# Tuning a nanobody against a YARHG domain

The target is a YARHG domain-containing protein from Phyllobacteriaceae, and the sequence used here may be just one domain of it. The binding site spans the N-terminal loop, neighbouring helices and a loop further along, mixing aromatic and aliphatic side chains with polar ones.

Target sequence: MNQFTKANLRQLSCENLWYVRNSIFAENGYCFRTKRAQSYFDNAGCWVSDQAQVKLSLIERQNVGSIVQVEGERGCPK

The binder is a 114-residue nanobody, which starts as: QVQLQESGGGLVQAGGSLRLSCAASGSLDSDGVMGWYRQAPGKQREFVAISFLGNTVYAGSVKGRFTISRDNAKNTVYLQMNSLEPEDTAVYYCNVRQSGGNYWGQGTQVTVSA

In silico complex, binder last:
Amino acid sequence: MNQFTKANLRQLSCENLWYVRNSIFAENGYCFRTKRAQSYFDNAGCWVSDQAQVKLSLIERQNVGSIVQVEGERGCPK
Amino acid sequence: QVQLQESGGGLVQAGGSLRLSCAASGSLDSDGVMGWYRQAPGKQREFVAISFLGNTVYAGSVKGRFTISRDNAKNTVYLQMNSLEPEDTAVYYCNVRQSGGNYWGQGTQVTVSA
Repeated sequence: MNQFTKANLRQLSCENLWYVRNSIFAENGYCFRTKRAQSYFDNAGCWVSDQAQVKLSLIERQNVGSIVQVEGERGCPK
Repeated sequence: QVQLQESGGGLVQAGGSLRLSCAASGSLDSDGVMGWYRQAPGKQREFVAISFLGNTVYAGSVKGRFTISRDNAKNTVYLQMNSLEPEDTAVYYCNVRQSGGNYWGQGTQVTVSA
């Protein structure tokens, strides 16, 4: 996974920022709890129910942080 | 409305390579997220890779072996699959997410023999 630039993230809609961020958690075994997330990512084979315990690489943590920052800047719904 | 057409699936020996293509027709947003998912028999569909605005995200199980690329002028996304393993056997689906919709192709079968 490459490091995302905030310039590129700022071009995404709030919906796609949410989708990209959650795809990182889905790939790393997160068990989604909301109907919205479950409509895009299945929970089959997930193994981590606490988002804080999801193991992310350094680059993945940086990318999630950048997405969250851009979501905050734009007032995206949580 | 977006229509997606996948191609490039087939039967390949373990260690081999395949290249999948997905051509999108209709109106794509420049900030659309295009990608690949796969579903093996008896399993739920899993994320493989996405591409957006020159960025990529890969599933951990395919990182270093698969490469997503995108030709925005042709509205086409590619998946180069190298060092294929029997566990990569699945139907591979193209996906586009954009304002106005979440679109899926009909899938292309990839079978990796031992």

Numbering runs sequentially along each chain and follows no antibody scheme. Every structure here is computed, and every effect reflects a structure prediction model's assessment of the interface, not a measurement. Each mutant is made from, and compared with, the best design so far, called the working design.

## Asn55Leu

Q: The binder's Asn55, in CDR2, hydrogen bonds to target Asn2 and rests against Phe4. What happens with leucine?

A: Predicted binding is reduced, and the mutant cannot be placed reliably. Leucine is similar in size but nonpolar, so losing the hydrogen bond may be the cost.

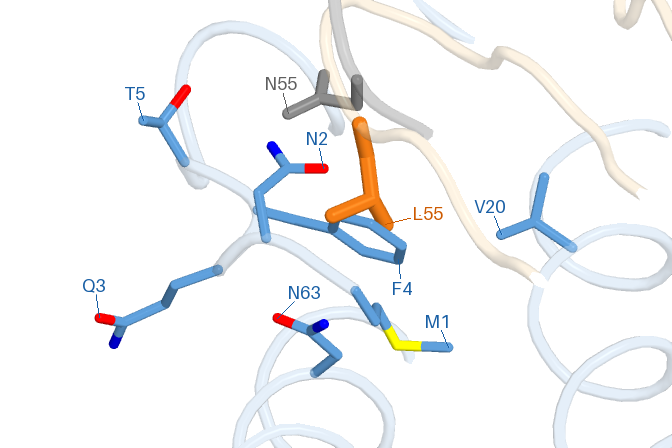
Asn55Leu overlaid on the earlier pose near target Asn2 and Phe4, with the old side chain gray, the new one orange and target residues blue. Here and below, any dashes link polar atoms that lie close in one sampled model; the text counts only contacts that most of the models share.

## Tyr58Phe

Q: Tyr58 in CDR2 only grazes target Glu27. Does removing its hydroxyl matter?

A: Predicted binding is essentially unchanged, and tyrosine stays. Phenylalanine makes the same faint contact, suggesting that the hydroxyl contributes little.

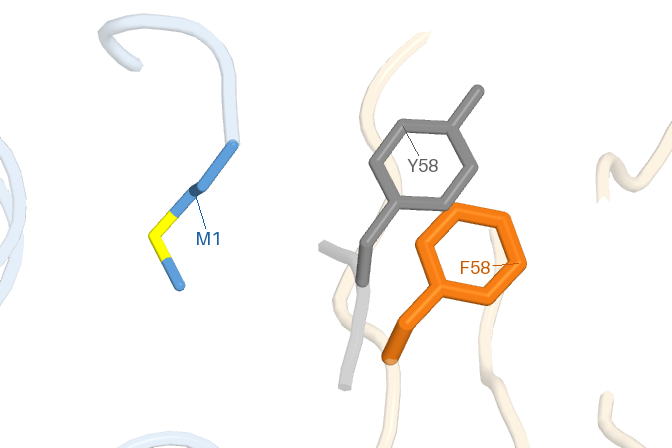
Tyr58Phe, shown with target Met1.

## Leu53Met

Q: Leu53 in CDR2 lies against target Asn8 and Gln11, with a backbone hydrogen bond to Asn8. How does methionine compare?

A: It reduces predicted binding and leaves the pose uncertain. A flexible, unbranched chain may fill this spot less snugly than leucine.

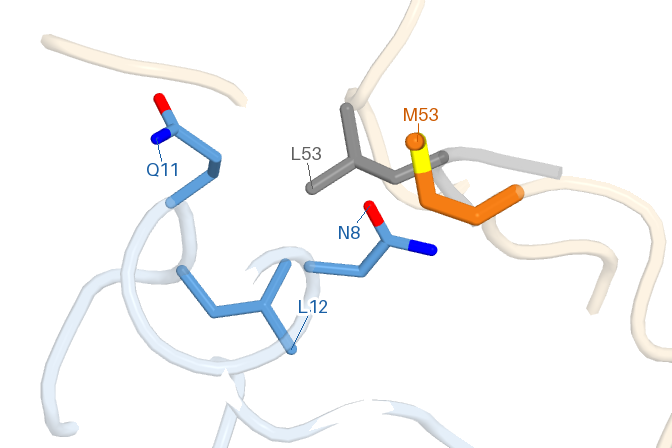
Leu53Met beside target Asn8, Gln11 and Leu12.

## Asp31His

Q: Asp31 in CDR1 sits against target Gln11. What does histidine do here?

A: Predicted binding is reduced, with no dependable pose to inspect. Either the lost negative charge or the bulkier ring could be responsible.

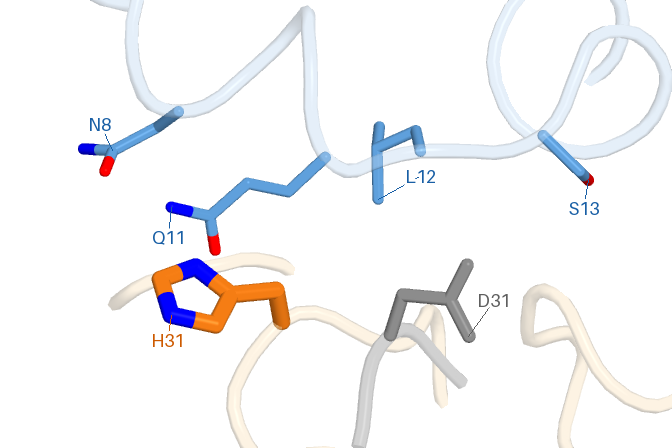
Asp31His near target Gln11, Leu12 and Ser13.

## Asn55Ser

Q: Can serine, small and polar, take over the contacts that binder Asn55 makes with target Asn2 and Phe4?

A: Predicted binding is reduced, and the model settles on no clear arrangement. Together with the leucine result, this suggests that the position needs both reach and a hydrogen-bonding group.

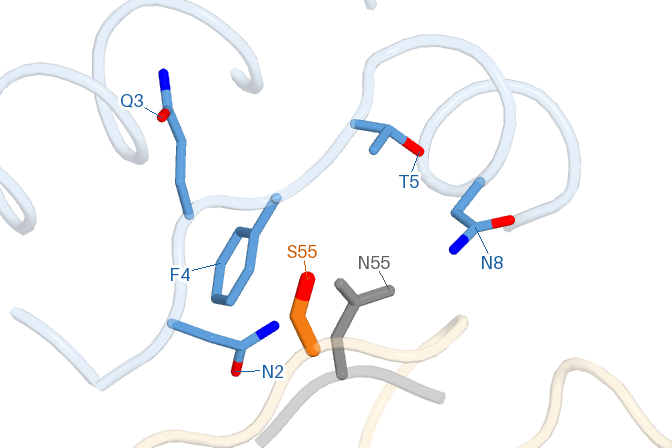
Asn55Ser overlaid on the earlier pose, near target Asn2, Phe4 and Asn8.

## Ile50Phe

Q: Ile50 in CDR2 lightly brushes Tyr19, Val20 and Ser23 on a target helix. What comes of a larger, aromatic side chain?

A: The substitution reduces predicted binding. No trustworthy pose emerges, but the gap beside the helix may be too tight for a ring.

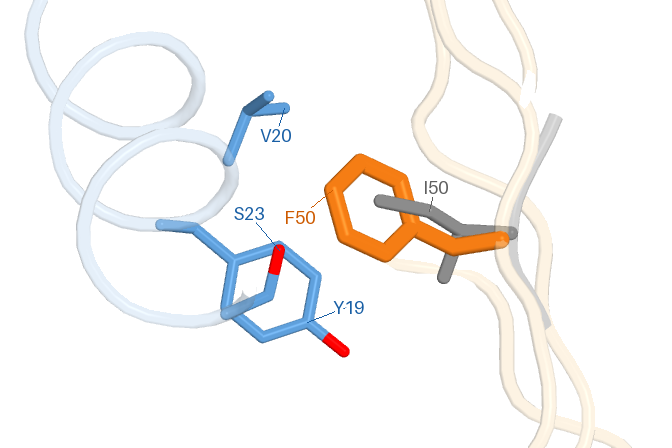
Ile50Phe superimposed on the earlier pose, with target Tyr19, Val20 and Ser23.

## Ala59Pro

Q: Ala59 in CDR2 just reaches target Glu27. How does proline fare?

A: Predicted binding is reduced, and the binder's placement is unclear. Proline restricts the backbone and removes its amide hydrogen, which could distort this stretch.

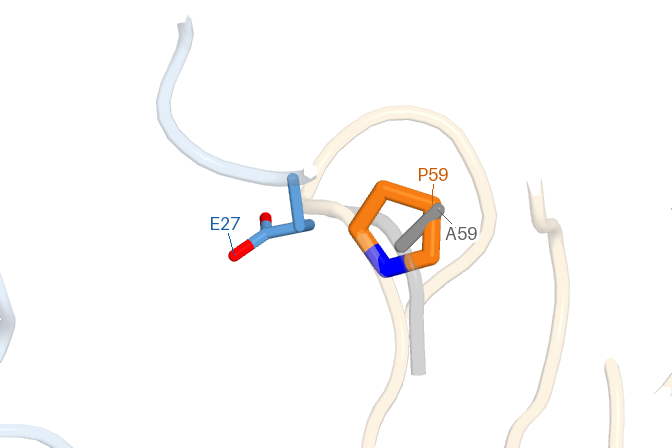
Ala59Pro laid onto the earlier pose beside target Glu27.

## Tyr58Leu

Q: Binder Tyr58 has only its marginal contact with target Glu27. What if leucine replaces the whole ring?

A: Predicted binding is improved, and this becomes the working design. Leu58 still only skims Glu27, but binder Val57 now meets target Ile24, and binder Gly60 forms a backbone-to-backbone hydrogen bond with Glu27. Since phenylalanine makes no difference, shedding the ring probably helps indirectly, by letting the neighbours settle closer.

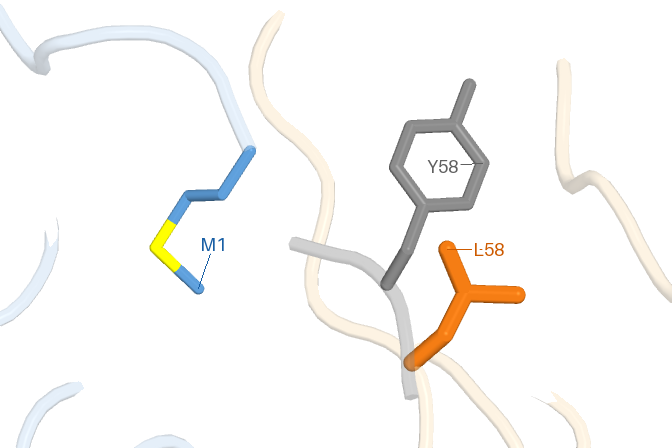
Tyr58Leu, shown with target Met1.

## Asp31Leu

Q: Binder Asp31 now makes glancing contact with target Gln11, Leu12 and Asn16. What is the effect of a hydrophobic leucine?

A: Predicted binding is greatly reduced, and no convincing pose remains. Histidine and leucine both remove the carboxylate, hinting that it matters more than its sparse contacts suggest.

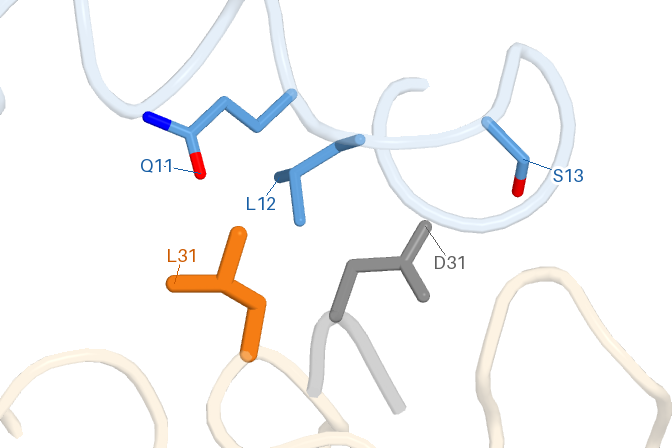
Asp31Leu near target Gln11, Leu12 and Ser13.

## Asn95Val

Q: Asn95 in CDR3 scarcely contacts target Tyr19. What does valine bring?

A: It brings a large reduction in predicted binding and an unreliable pose. So slight a contact does not explain this, though asparagine may help shape the loop.

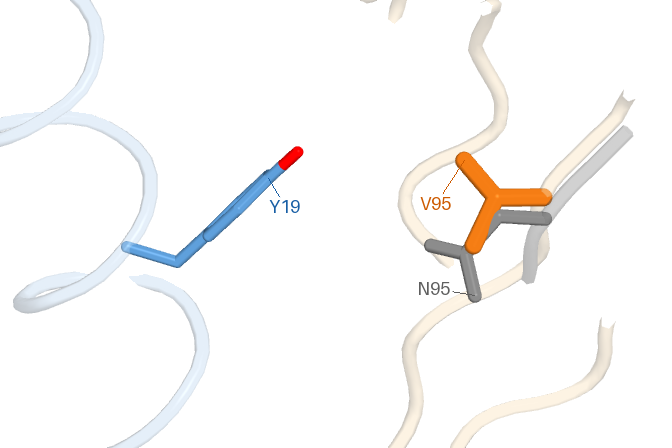
Asn95Val beside target Tyr19.

## Leu53Phe

Q: Binder Leu53 now nestles against target Asn8, Gln11 and Leu12. How does this patch respond to phenylalanine?

A: Predicted binding is improved, so Phe53 joins Leu58 in the working design. The ring touches the same residues, and its broad, rigid face probably covers them better. The gain comes despite the loss of the hydrogen bond between binder Gly60 and target Glu27.

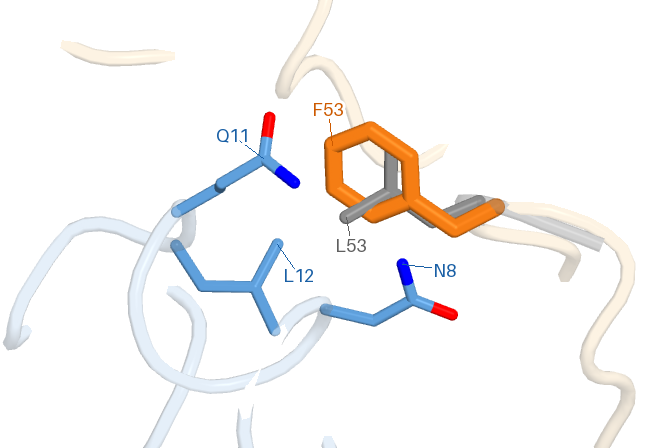
Leu53Phe with target Asn8, Gln11 and Leu12.

## Arg97Tyr

Q: Arg97 in CDR3 lies against target Tyr19 and Tyr40 and has a backbone hydrogen bond to Asn16. What happens when it too becomes tyrosine?

A: Predicted binding is sharply reduced. Tyr97 contacts target Gln11, Leu12 and Ser13 instead, while binder Phe47, Ile50 and Val57 lose their packing against target Phe41, Tyr19 and Ser23, respectively. A stiff ring may be unable to fit where the flexible arginine does, unsettling the wider interface.

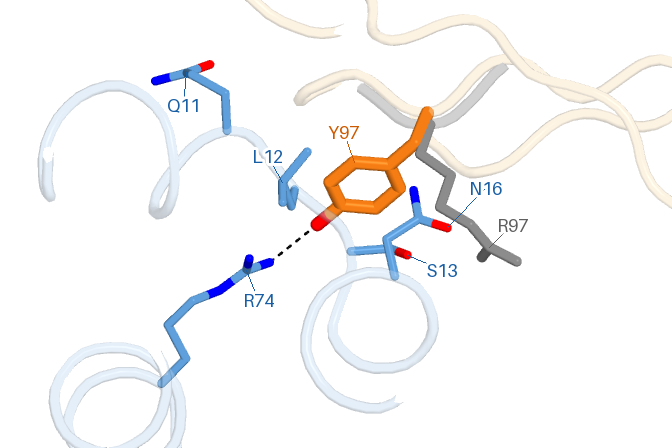
Arg97Tyr near target Gln11, Leu12 and Ser13, with the old binder laid onto the new pose.

## Phe53Gln

Q: Binder Phe53 covers target Leu12 and the polar Asn8 and Gln11. How does a polar glutamine do?

A: Glutamine greatly reduces predicted binding. It keeps contact with Asn8 and Gln11 and has a backbone hydrogen bond to Asn8, but no longer packs against Leu12. Binder Val57 also loses its packing with target Glu27. Covering the nonpolar Leu12 seems to count for more than matching the amides.

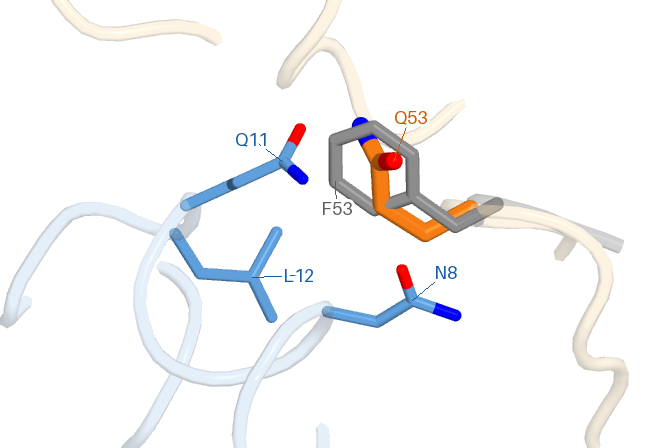
Phe53Gln beside target Asn8, Gln11 and Leu12.

## Phe53Gly

Q: What if glycine replaces binder Phe53, leaving no side chain over target Asn8, Gln11 and Leu12?

A: Predicted binding is strongly reduced, and the pose shifts. Gly53 hardly reaches Asn8. Binder Val33 trades target Asn16 and Tyr19 for Leu12, while target Tyr19 loses its hydrogen bond to binder Tyr37 and meets binder Phe47. The ring appears to help hold the nanobody in position.

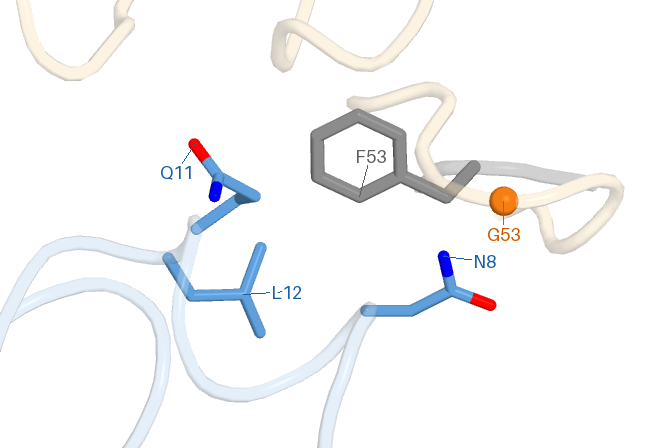
Phe53Gly near target Asn8, Gln11 and Leu12.

## Arg97Leu

Q: Can leucine stand in for binder Arg97 against target Asn16, Tyr19 and Tyr40?

A: Predicted binding is reduced, though less than with tyrosine. Leu97 keeps the backbone hydrogen bond and the contacts with the tyrosines, and also touches target Glu15. A positive charge may suit this acidic neighbour better, although the salt bridge between Arg97 and Glu15 in the starting design is absent from the working design.

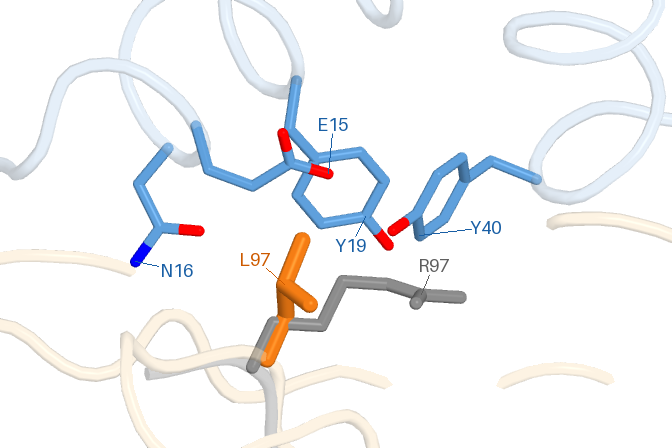
Arg97Leu among target Glu15, Asn16, Tyr19 and Tyr40.

## Asn55Tyr

Q: In the working design, binder Asn55 simply leans on target Phe4. What does tyrosine do there?

A: It improves predicted binding and is carried forward. Tyr55 packs against target Asn2, Phe4 and Asn8, and hydrogen bonds to Asn8 and the backbone of Thr5. A long side chain with a polar tip plausibly supplies the combination that leucine and serine lack.

Elsewhere, binder Phe47 gains a backbone hydrogen bond to target Asp42. Less favorably, binder Glu46 comes close to that same acidic residue, and binder Phe52 loses its packing with target Leu9.

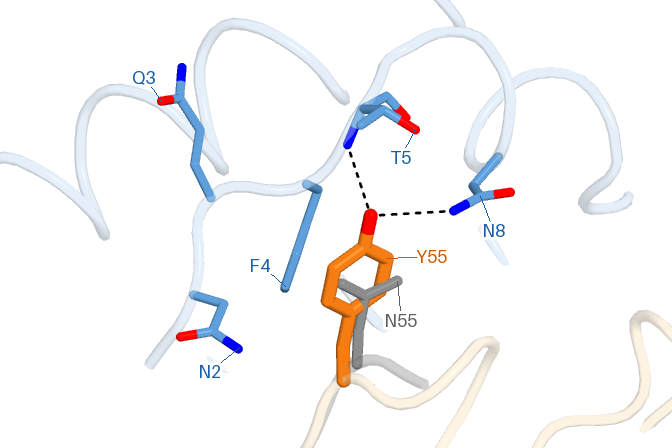
Asn55Tyr with target Asn2, Phe4, Thr5 and Asn8.

## Asp31Glu

Q: Binder Asp31 sits at the fringe of target Gln11, Leu12, Ser13 and Asn16. What does a longer acid change?

A: Predicted binding is about unchanged, so aspartate stays. Glu31 reaches Leu12 and hydrogen bonds to Asn16 without a clear benefit. Set beside histidine and leucine, this suggests that charge matters more here than extra contacts.

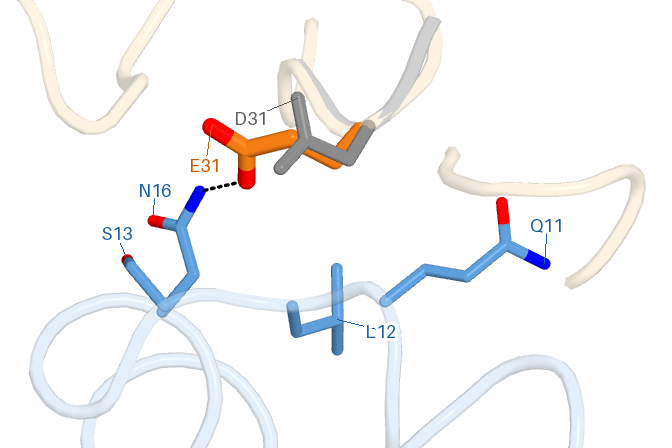
Asp31Glu near target Gln11, Leu12, Ser13 and Asn16.

## Arg97Tyr alongside Tyr55

Q: Binder Arg97 still contacts target Asn16, Tyr19 and Tyr40. How does tyrosine fare at this position now that the binder carries Tyr55?

A: Predicted binding is again greatly reduced, this time with no credible pose. The repeat points to a poor local fit for tyrosine in either background.

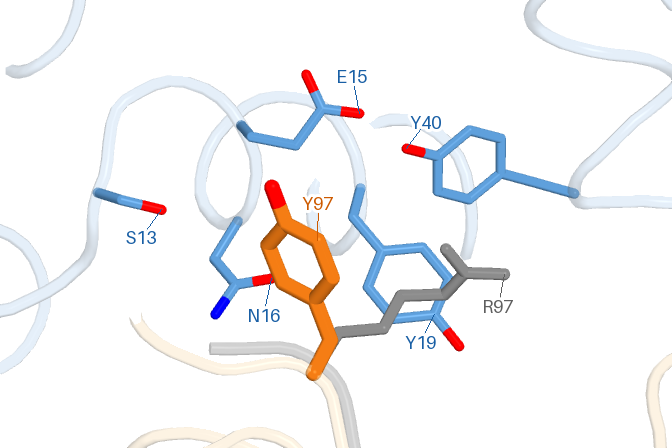
Arg97Tyr overlaid on the earlier pose, with target Glu15, Asn16, Tyr19 and Tyr40.

## Phe53Met

Q: Binder Phe53 remains against target Asn8, Gln11 and Leu12. What does methionine do in this setting?

A: Predicted binding is reduced, so phenylalanine stays. Met53 touches the same residues, and binder Asp31 gains packing with target Leu12, so the contacts alone do not explain the drop. The ring's shape and rigidity are a likely difference.

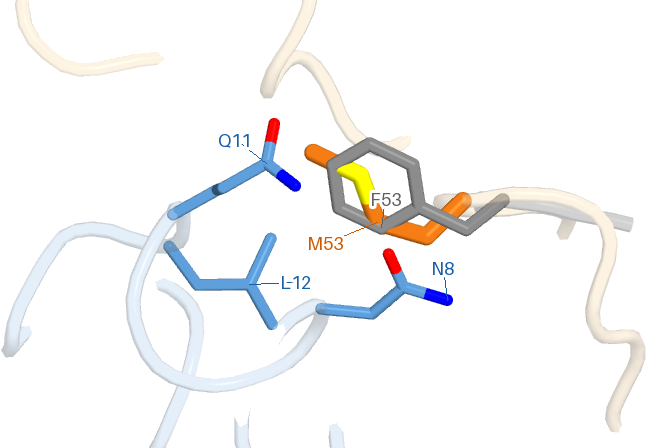
Phe53Met beside target Asn8, Gln11 and Leu12.

## Leu53Phe, Asn55Tyr and Tyr58Leu together

The best design carries these three CDR2 substitutions. Its predicted binding is greatly improved over the start, and its interface is modelled with confidence.

Final sequence: QVQLQESGGGLVQAGGSLRLSCAASGSLDSDGVMGWYRQAPGKQREFVAISFFGYTVLAGSVKGRFTISRDNAKNTVYLQMNSLEPEDTAVYYCNVRQSGGNYWGQGTQVTVSA

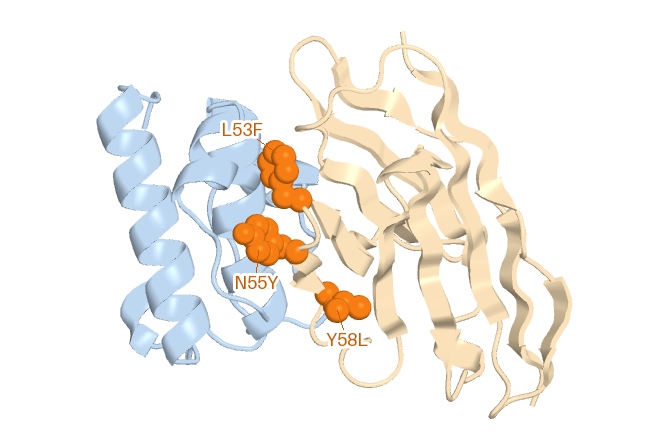
The whole final complex, with the target pale blue, the binder pale orange, and Leu53Phe, Asn55Tyr and Tyr58Leu as orange spheres.

## What this target wants from a binder

The predictions favor an aromatic CDR2 against the target's N-terminal region. Binder position 53 does best with phenylalanine over target Asn8, Gln11 and Leu12. Position 55 does best with tyrosine, which packs against target Phe4 while hydrogen bonding to Thr5 and Asn8. Leucine is preferred to a ring at 58, probably for its effect on neighbours. Beyond CDR2, the predictions favor arginine at 97, against target Tyr19 and Tyr40, and either acidic residue at 31.

Untested positions carry much of the remaining modelled interface. Binder Val33, Phe47, Phe52 and Val57 supply nonpolar packing, binder Tyr37 hydrogen bonds to target Tyr19 and the Tyr40 backbone, and binder Lys63 forms a salt bridge with target Glu27.

In the binder, the predictions argue against methionine, glutamine or glycine at 53, leucine or serine at 55, histidine or leucine at 31, and leucine or especially tyrosine at 97. They also favor keeping Ile50, Ala59 and Asn95 over the one alternative tried at each, a reminder that a residue with only faint contacts is not necessarily free to change.